The starting design is a minibinder of 83 residues, and its target is a TIR domain-containing protein from Enterobacteriaceae.

Starting design: MNALEFAIALAKFAKKLGLRIDVSIESLDSFDDFEMKVTLEYKGKKWYAEISSGFEIIKLYSEEGVDEEVKEDFIEFIKRVKQ

Target: MNLFISYTMNDGIITIEKLHSLKYFLDKKHNVFIHAIESKKRNIGQEEVIQELINSDVIILLFTEGCLNSRWVNLELEIGNHCNIPIITVDAKNSTFDKS

Predicted starting complex, target first:
């Protein structure tokens, strides 16, 4: 499945290391898009991120309190709801994404 | 199966049947302990499930007029994925 990961790093809870661990786990069975990881490899514009979102099968929201004030996260969720894309919300405050 | 892969399987099930689905996963303090809340919608009617860390439905309630056949398909899916 094509998985779009929605998150904010602004509150310091979600880190690039956690995002890499999540991607490693999920990439075994899925195609995972994480903007922070892809943007280190190549220049990605907002339009391209929106295309990845629209073409996704599932949105995974890594929920932290900082998400409530993130214009970007809120936009992604609004688009996902409009496109009828399933949203899986994970309370990421104490979550361990890389559990096998 | 972990909670996230279970939720992804639910989303796939929902897409196959044309259902809208939202899943919320709350990790608790103990290892493998979670609470999962699922909202499904078909033809404008919703039902809600709460699923334990044992992947069992512990609460199920629905709006009047839900498609009972589709709701039963959901219940059967939960039983099969758990196995």
């Amino acid at each position: 499945m094509n998985l779009f990961i929605s998150y904010t790093m602004n509150d310091g809870i979600i880190t690039i290391e956690k995002l890499h661990s999540l991607k490693y786990f999920l990439d075994k069975k899925h195609n995972v898009f994480i903007h922070a990881i892809e943007s280190k490899k190549r220049n990605i514009g907002q339009e391209e991120v929106i295309q990845e979102l629209i073409n996704s099968d599932v949105i995974i929201l890594l929920f932290t309190e900082g998400c409530l004030n993130s214009r970007w996260v809120n936009l992604e969720l609004e688009i996902g709801n409009h496109c009828n894309i399933p949203i899986i919300t994970v309370d990421a405050k104490n979550s361990t994404f890389d559990k096998s | 199966m972990n909670a996230l892969e279970f939720a992804i399987a639910l989303a796939k099930f929902a897409k196959k049947l044309g259902l809208r689905i939202d899943v919320s996963i709350e990790s608790l303090d103990s290892f493998d302990d979670f609470e999962m809340k699922v909202t499904l919608e078909y033809k404008g009617k919703k039902w809600y499930a709460e699923i334990s860390s044992g992947f069992e439905i512990i609460k199920l309630y629905s709006e009047e007029g839900v498609d009972e056949e589709v709701k039963e398909d959901f219940i059967e899916f939960i039983k099969r994925v758990k196995q």

The binder's first helix lies across target Phe25, Leu26, His30, Ile60, Pro86 and Ile88, with binder Lys15 forming a salt bridge to target Asp57. Alongside, the binder's first strand pairs backbone to backbone with the target strand running from Ile87 to Asp91.

The structures here are models, and every statement about binding is a prediction drawn from them, not a measurement. Each trial alters the parent sequence, meaning the best design so far.

## Trial 1: Positions 21 and 31

What happens with I21F in the strand and F31Y in the loop after it? The design scores below the parent sequence. Phe21 rests on target Pro86 just as isoleucine does, so the larger ring finds no new partner. Tyr31 gives up a faint touch on target Lys99. These small differences do not explain the decline.

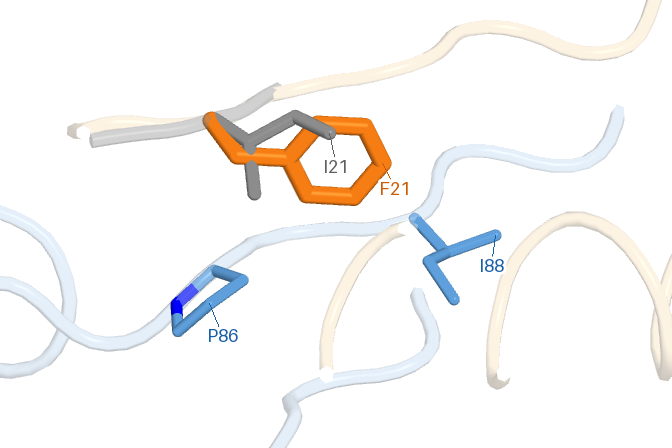
I21F beside target Pro86 and Ile88, with the old side chain gray, the new one orange and the target's residues blue. Dashes in these pictures mark polar contacts in a single prediction; a bond that most other predictions lack is treated as absent in the text.

## Trial 2: Positions 2, 12, 24 and 25

How do N2F, K12L, S24L and I25N fare together? They are predicted to bind far more weakly. Asn25 preserves the strand's backbone hydrogen bonds but loses isoleucine's packing on target Val90, plausibly because a polar amide suits that greasy surface poorly. Phe2 also leaves target Phe25. Leu12 still meets target Met1, and Leu24 gains contact with target Thr89, evidently without compensating.

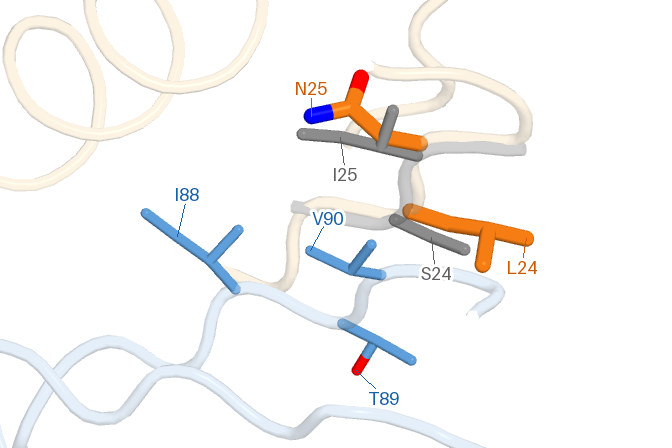
I25N and S24L with target Ile88, Thr89 and Val90.

## Trial 3: Positions 20, 21, 22 and 27

Where do R20T, I21L, D22W and S27N leave the design? It scores about level with the parent sequence. The short Thr20 loses arginine's hydrogen bonds to target Asn81 and Asn84, while Trp22 gains packing on target Ile87. Leu21 stays on target Pro86, and Asn27 makes no lasting contact. Gains and losses may cancel, or each may matter little.

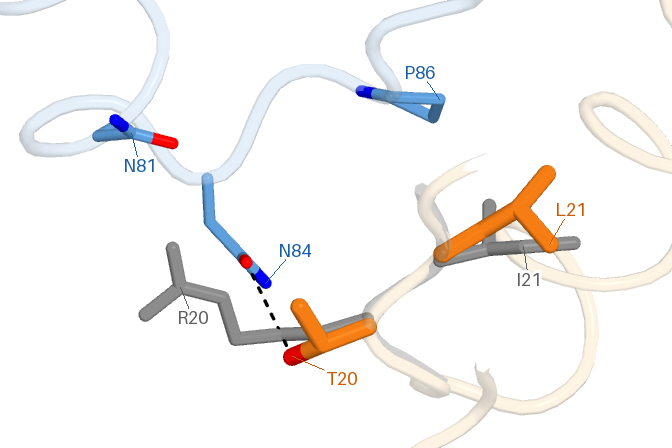
I21L and R20T near target Asn81, Asn84 and Pro86.

## Trial 4: Positions 4, 5, 7 and 24

What comes of the aromatic replacements L4Y, E5F, A7Y and S24Y? The result falls far below the parent sequence, and the binder cannot be placed reliably. In the parent sequence, Leu4 sits on target Leu26 and Ile60, Glu5 on target Phe25 and His30, and Ala7 on target Ile88. Large rings may overcrowd this helix face, though there is no dependable structure to confirm it.

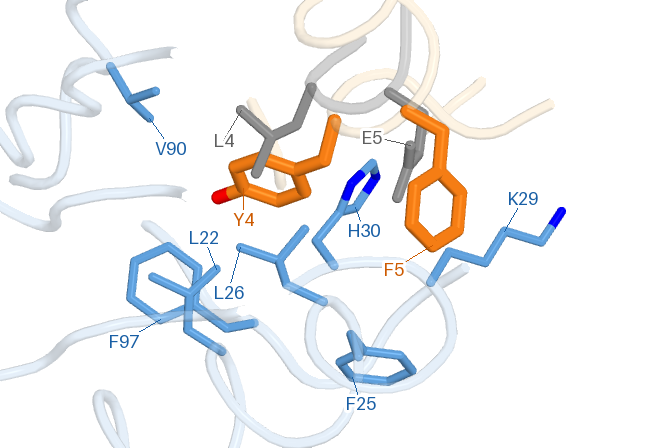
L4Y and E5F with target residues including Phe25, Leu26 and His30.

## Trial 5: Positions 8 and 11

What do I8L and A11V do in the helix? The pair is predicted to bind more tightly. Ile8 reaches only target His30, whereas Leu8 also meets target Met1, Leu3 and Ile88. Val11 keeps alanine's contact with target Pro86 and adds Val58 and Ile88.

Moving one branch point and adding a little bulk appears to fill the hydrophobic surface better, although the two effects cannot be separated. Binder Lys15 trades its salt bridge for a hydrogen bond to the backbone of target Asp57, and binder Asp22 gains one to the backbone of target Ile87. Both replacements enter the parent sequence.

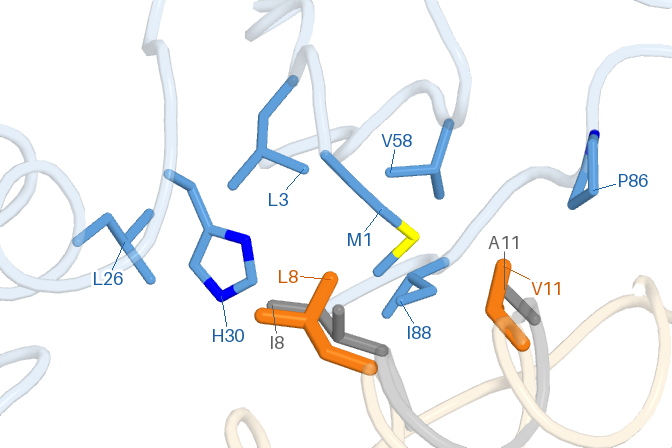
I8L and A11V among target Met1, Leu3, His30, Val58, Pro86 and Ile88.

## Trial 6: Positions 2, 11, 29 and 31

How does the new parent sequence respond to N2L, V11N, D29T and F31W? Predicted binding weakens. Asn11 touches the same target Val58, Pro86 and Ile88 as valine, but burying an amide among nonpolar groups probably carries a cost. Leu2 leaves target Phe25, and binder Lys15 loses target Asp57. In the loop, Thr29 only grazes the target, and Trp31 exchanges packing on target Val90 for hydrogen bonds to the backbone of target Phe97 and Lys99.

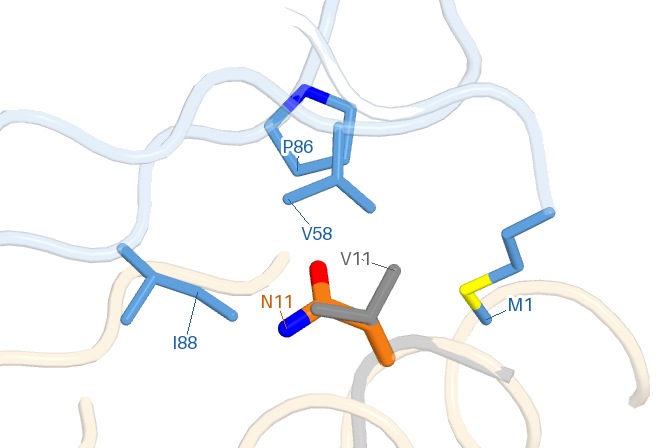
V11N facing target Met1, Val58, Pro86 and Ile88.

## Trial 7: Positions 7, 20, 22 and 23

What follows from A7E, R20K, D22G and V23A? The design scores far below the parent sequence, with no trustworthy binding arrangement. Ala7 and Val23 both normally cover target Ile88, so this set puts a charge beside it while trimming its hydrophobic cover. Glycine may also loosen the strand, and Lys20 may not reproduce arginine's hydrogen bond to target Asn84.

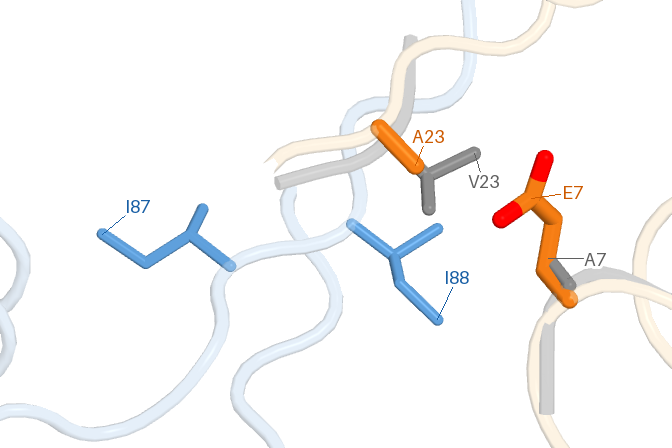
V23A and A7E near target Ile87 and Ile88.

## Trial 8: Positions 11, 28, 29 and 32

What is the effect of V11L with the loop replacements L28A, D29P and D32E? Together they are predicted to bind more weakly. Leu11 keeps valine's partners, but binder Lys15, a turn along the helix, loses target Asp57 and Pro86. Perhaps the longer side chain nudges that end away. Pro29 gains backbone hydrogen bonding with target Thr96, while Ala28 and Glu32 make little or no contact.

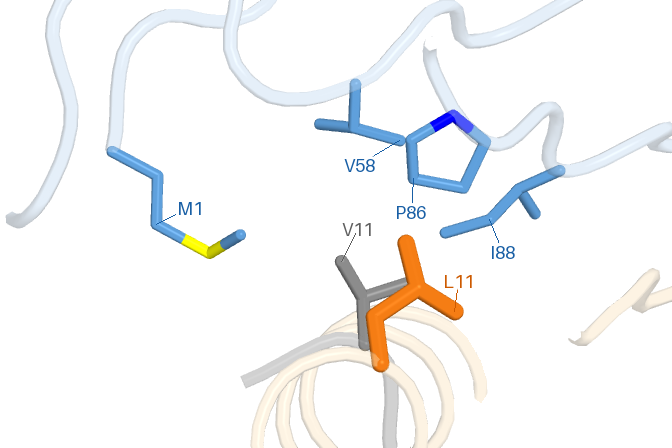
V11L against target Met1, Val58, Pro86 and Ile88.

## Trial 9: Positions 4, 22, 23 and 28

How do L4F, D22Q, V23L and L28H compare with the parent sequence? They score below it. Phe4 packs on target Val90 and Phe97 instead of Leu26 and Ile60, while binder Glu5 loses target Phe25 and binder Leu8 loses target Ile88. This suggests the ring disturbs the seating of the helix. Gln22 drops the hydrogen bond to target Ile87, Leu23 retains valine's contacts, and His28 has no stable partner.

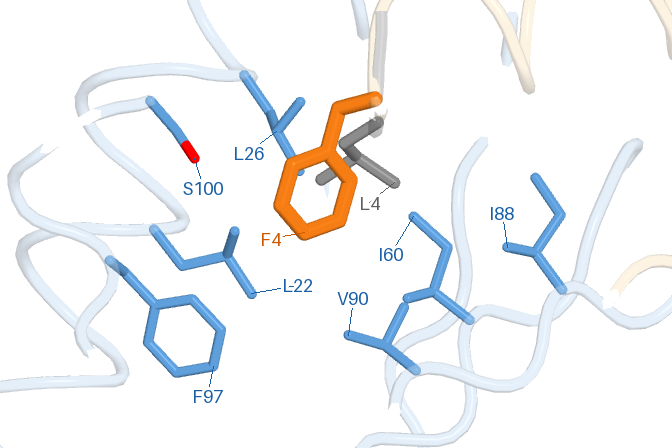
L4F amid target residues including Leu26, Ile60, Val90 and Phe97.

## Trial 10: Positions 4 and 31

What about L4Q paired with F31W? Weaker binding is predicted. Gln4 merely brushes target Leu26 and Phe97, where leucine packs on Leu26 and Ile60, so a polar tip seems a poor substitute. Trp31 also moves from target Val90 and Phe97 to Thr96, and either replacement could contribute.

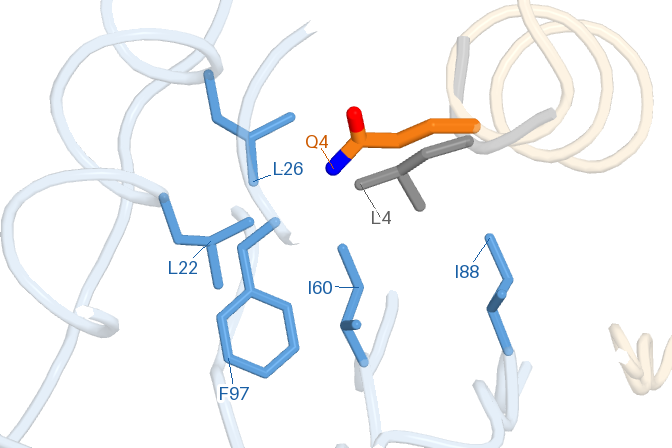
L4Q near target Leu22, Leu26, Ile60, Ile88 and Phe97.

## Trial 11: Positions 4, 8, 25 and 31

How does L4Q fare alongside L8I, I25E and F31E? This combination scores far below the parent sequence, and the binder shifts on the target. Gln4 again makes only glancing contact, and Ile8 retreats to target His30 alone. Glu25 keeps the backbone pairing but loses packing on target Ile88 and Val90, while Glu31 leaves target Val90 and Phe97. Losing hydrophobic contact across helix, strand and loop at once likely explains the large drop.

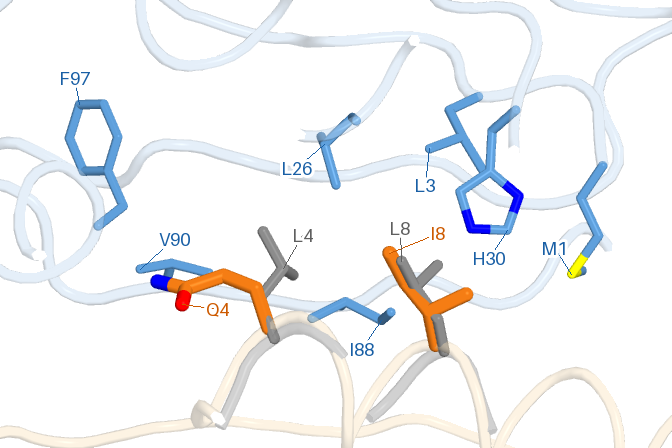
L8I and L4Q with target residues including Leu3, Leu26, His30 and Ile88.

## Trial 12: Positions 5 and 32

What happens when E5D and D32E exchange one acid for another? Predicted binding is essentially unchanged. Asp5 lies against target Phe25 as glutamate does, and neither acid at position 32 holds on to the target. With charge and contacts preserved, side-chain length seems to matter little here.

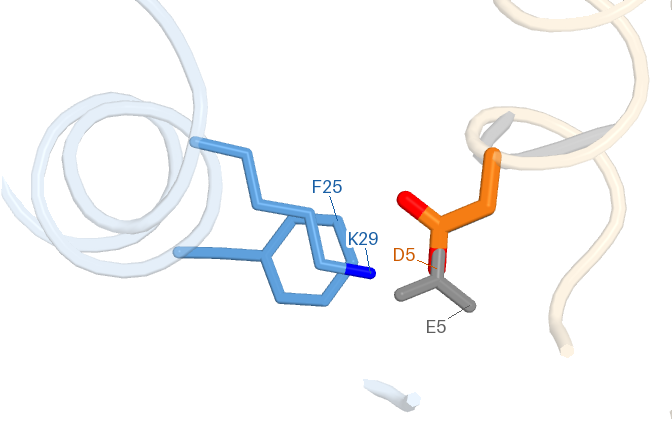
E5D beside target Phe25 and Lys29.

## Trial 13: Positions 4 and 23

What do the smaller residues of L4G and V23A bring? The design is predicted to bind far more weakly. Gly4 has no side chain to offer target Leu26 and Ile60, and glycine also tends to destabilize helices. Ala23 keeps its backbone hydrogen bonds but no longer covers target Ile88. Binder Glu5, Leu8 and Ile25 lose packing too, which suggests that strand pairing needs side-chain support.

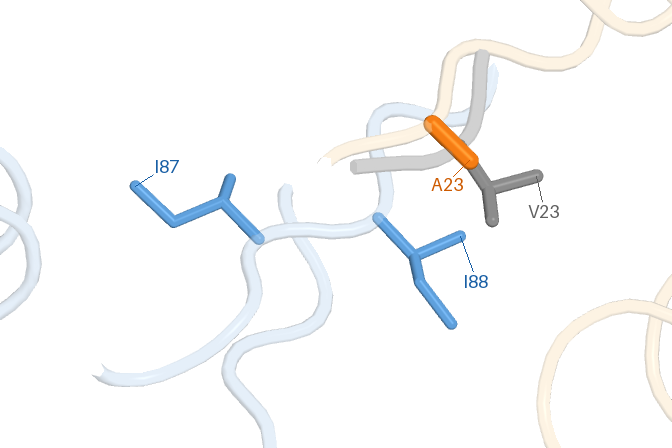
V23A next to target Ile87 and Ile88.

## Trial 14: Positions 7, 11, 20 and 21

Where does the set A7V, V11M, R20N and I21F land? It scores far below the parent sequence and yields no credible docked structure. Positions 7, 11 and 21 ordinarily sit against target Pro86 or Ile88, and enlarging them all may overfill that space. Asn20 may also be too short to reach target Asn84 as arginine does.

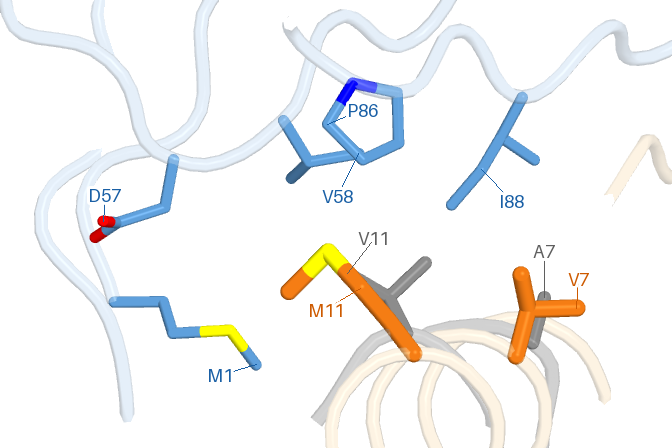
V11M and A7V with target residues including Val58, Pro86 and Ile88.

## Trial 15: Positions 2, 23, 24 and 27

What results from N2S, V23I, S24I and S27P? The design scores above the parent sequence. Ile23 retains the backbone pairing and the packing on target Ile88, with a slightly larger side chain. Pro27 now rests on target Asp91, and binder Glu26 no longer sits near that like charge, which may relieve repulsion.

Ile24 only skims target Thr89, though its branched shape suits a strand, and Ser2 has less contact with target Phe25 than asparagine does. No single replacement can take the credit, and all four are carried forward.

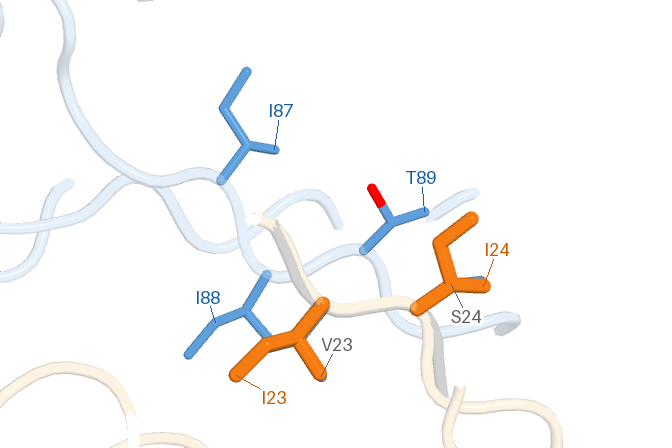
V23I and S24I along target Ile87, Ile88 and Thr89.

## Trial 16: Positions 4, 15, 25 and 31

How do L4F, K15M, I25P and F31M affect this parent sequence? Predicted binding is far weaker, and the binder's position is uncertain. Proline lacks the backbone NH used in strand pairing, so it probably disrupts the link Ile25 makes with target Thr89 and Asp91. Met15 cannot supply lysine's side-chain hydrogen bond to target Asp57, and Phe4 may again fit poorly. Met31 replaces a residue with no steady contact in this parent sequence.

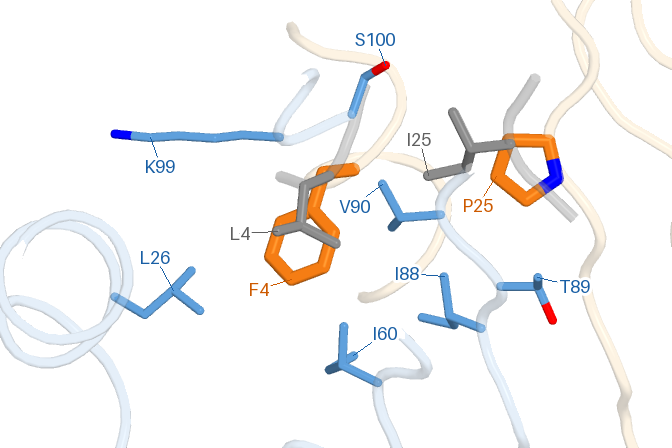
L4F and I25P with target residues including Leu26, Ile60, Thr89 and Val90.

## What the predictions favor

The best design comes from trial 15. It carries N2S, I8L, A11V, V23I, S24I and S27P, has a confidently modelled interface, and is predicted to bind more tightly than the starting design.

Final design: MSALEFALALVKFAKKLGLRIDIIIEPLDSFDDFEMKVTLEYKGKKWYAEISSGFEIIKLYSEEGVDEEVKEDFIEFIKRVKQ

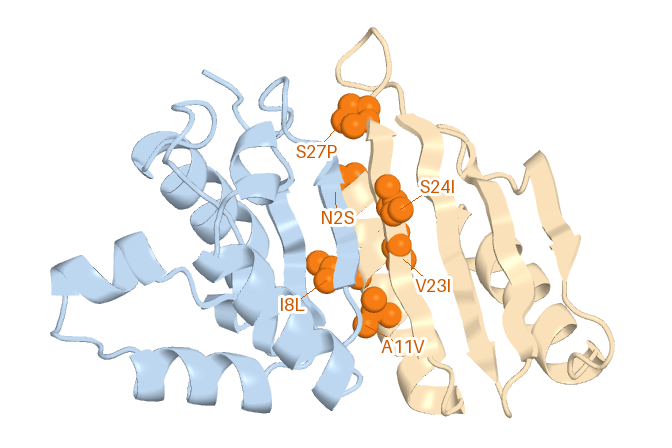
The whole final complex, with the target pale blue, the binder pale orange and side chains that differ from the start as orange spheres.

The predictions favor closely fitted aliphatic side chains on the binder's helix: Leu4 against target Leu26, Ala7 against Ile88, Leu8 across Met1, Leu3, His30 and Ile88, and Val11 among Val58, Pro86 and Ile88. On the strand, they favor isoleucine at binder positions 23 and 25, covering target Ile88 and Val90 while the backbone pairs with Ile87, Thr89 and Asp91.

At the rim, the best design keeps binder Lys15 by target Asp57 and places Pro27 against target Asp91. Binder positions 5 and 32 accept either acid.

Since the replacements come in groups, the cautions are inferences. The predictions argue against aromatic rings at binder positions 4 and 7, longer side chains at 11, shrinking 4 or 23, polar or charged groups at 4, 7, 11 and 25, and proline within the paired stretch of the strand.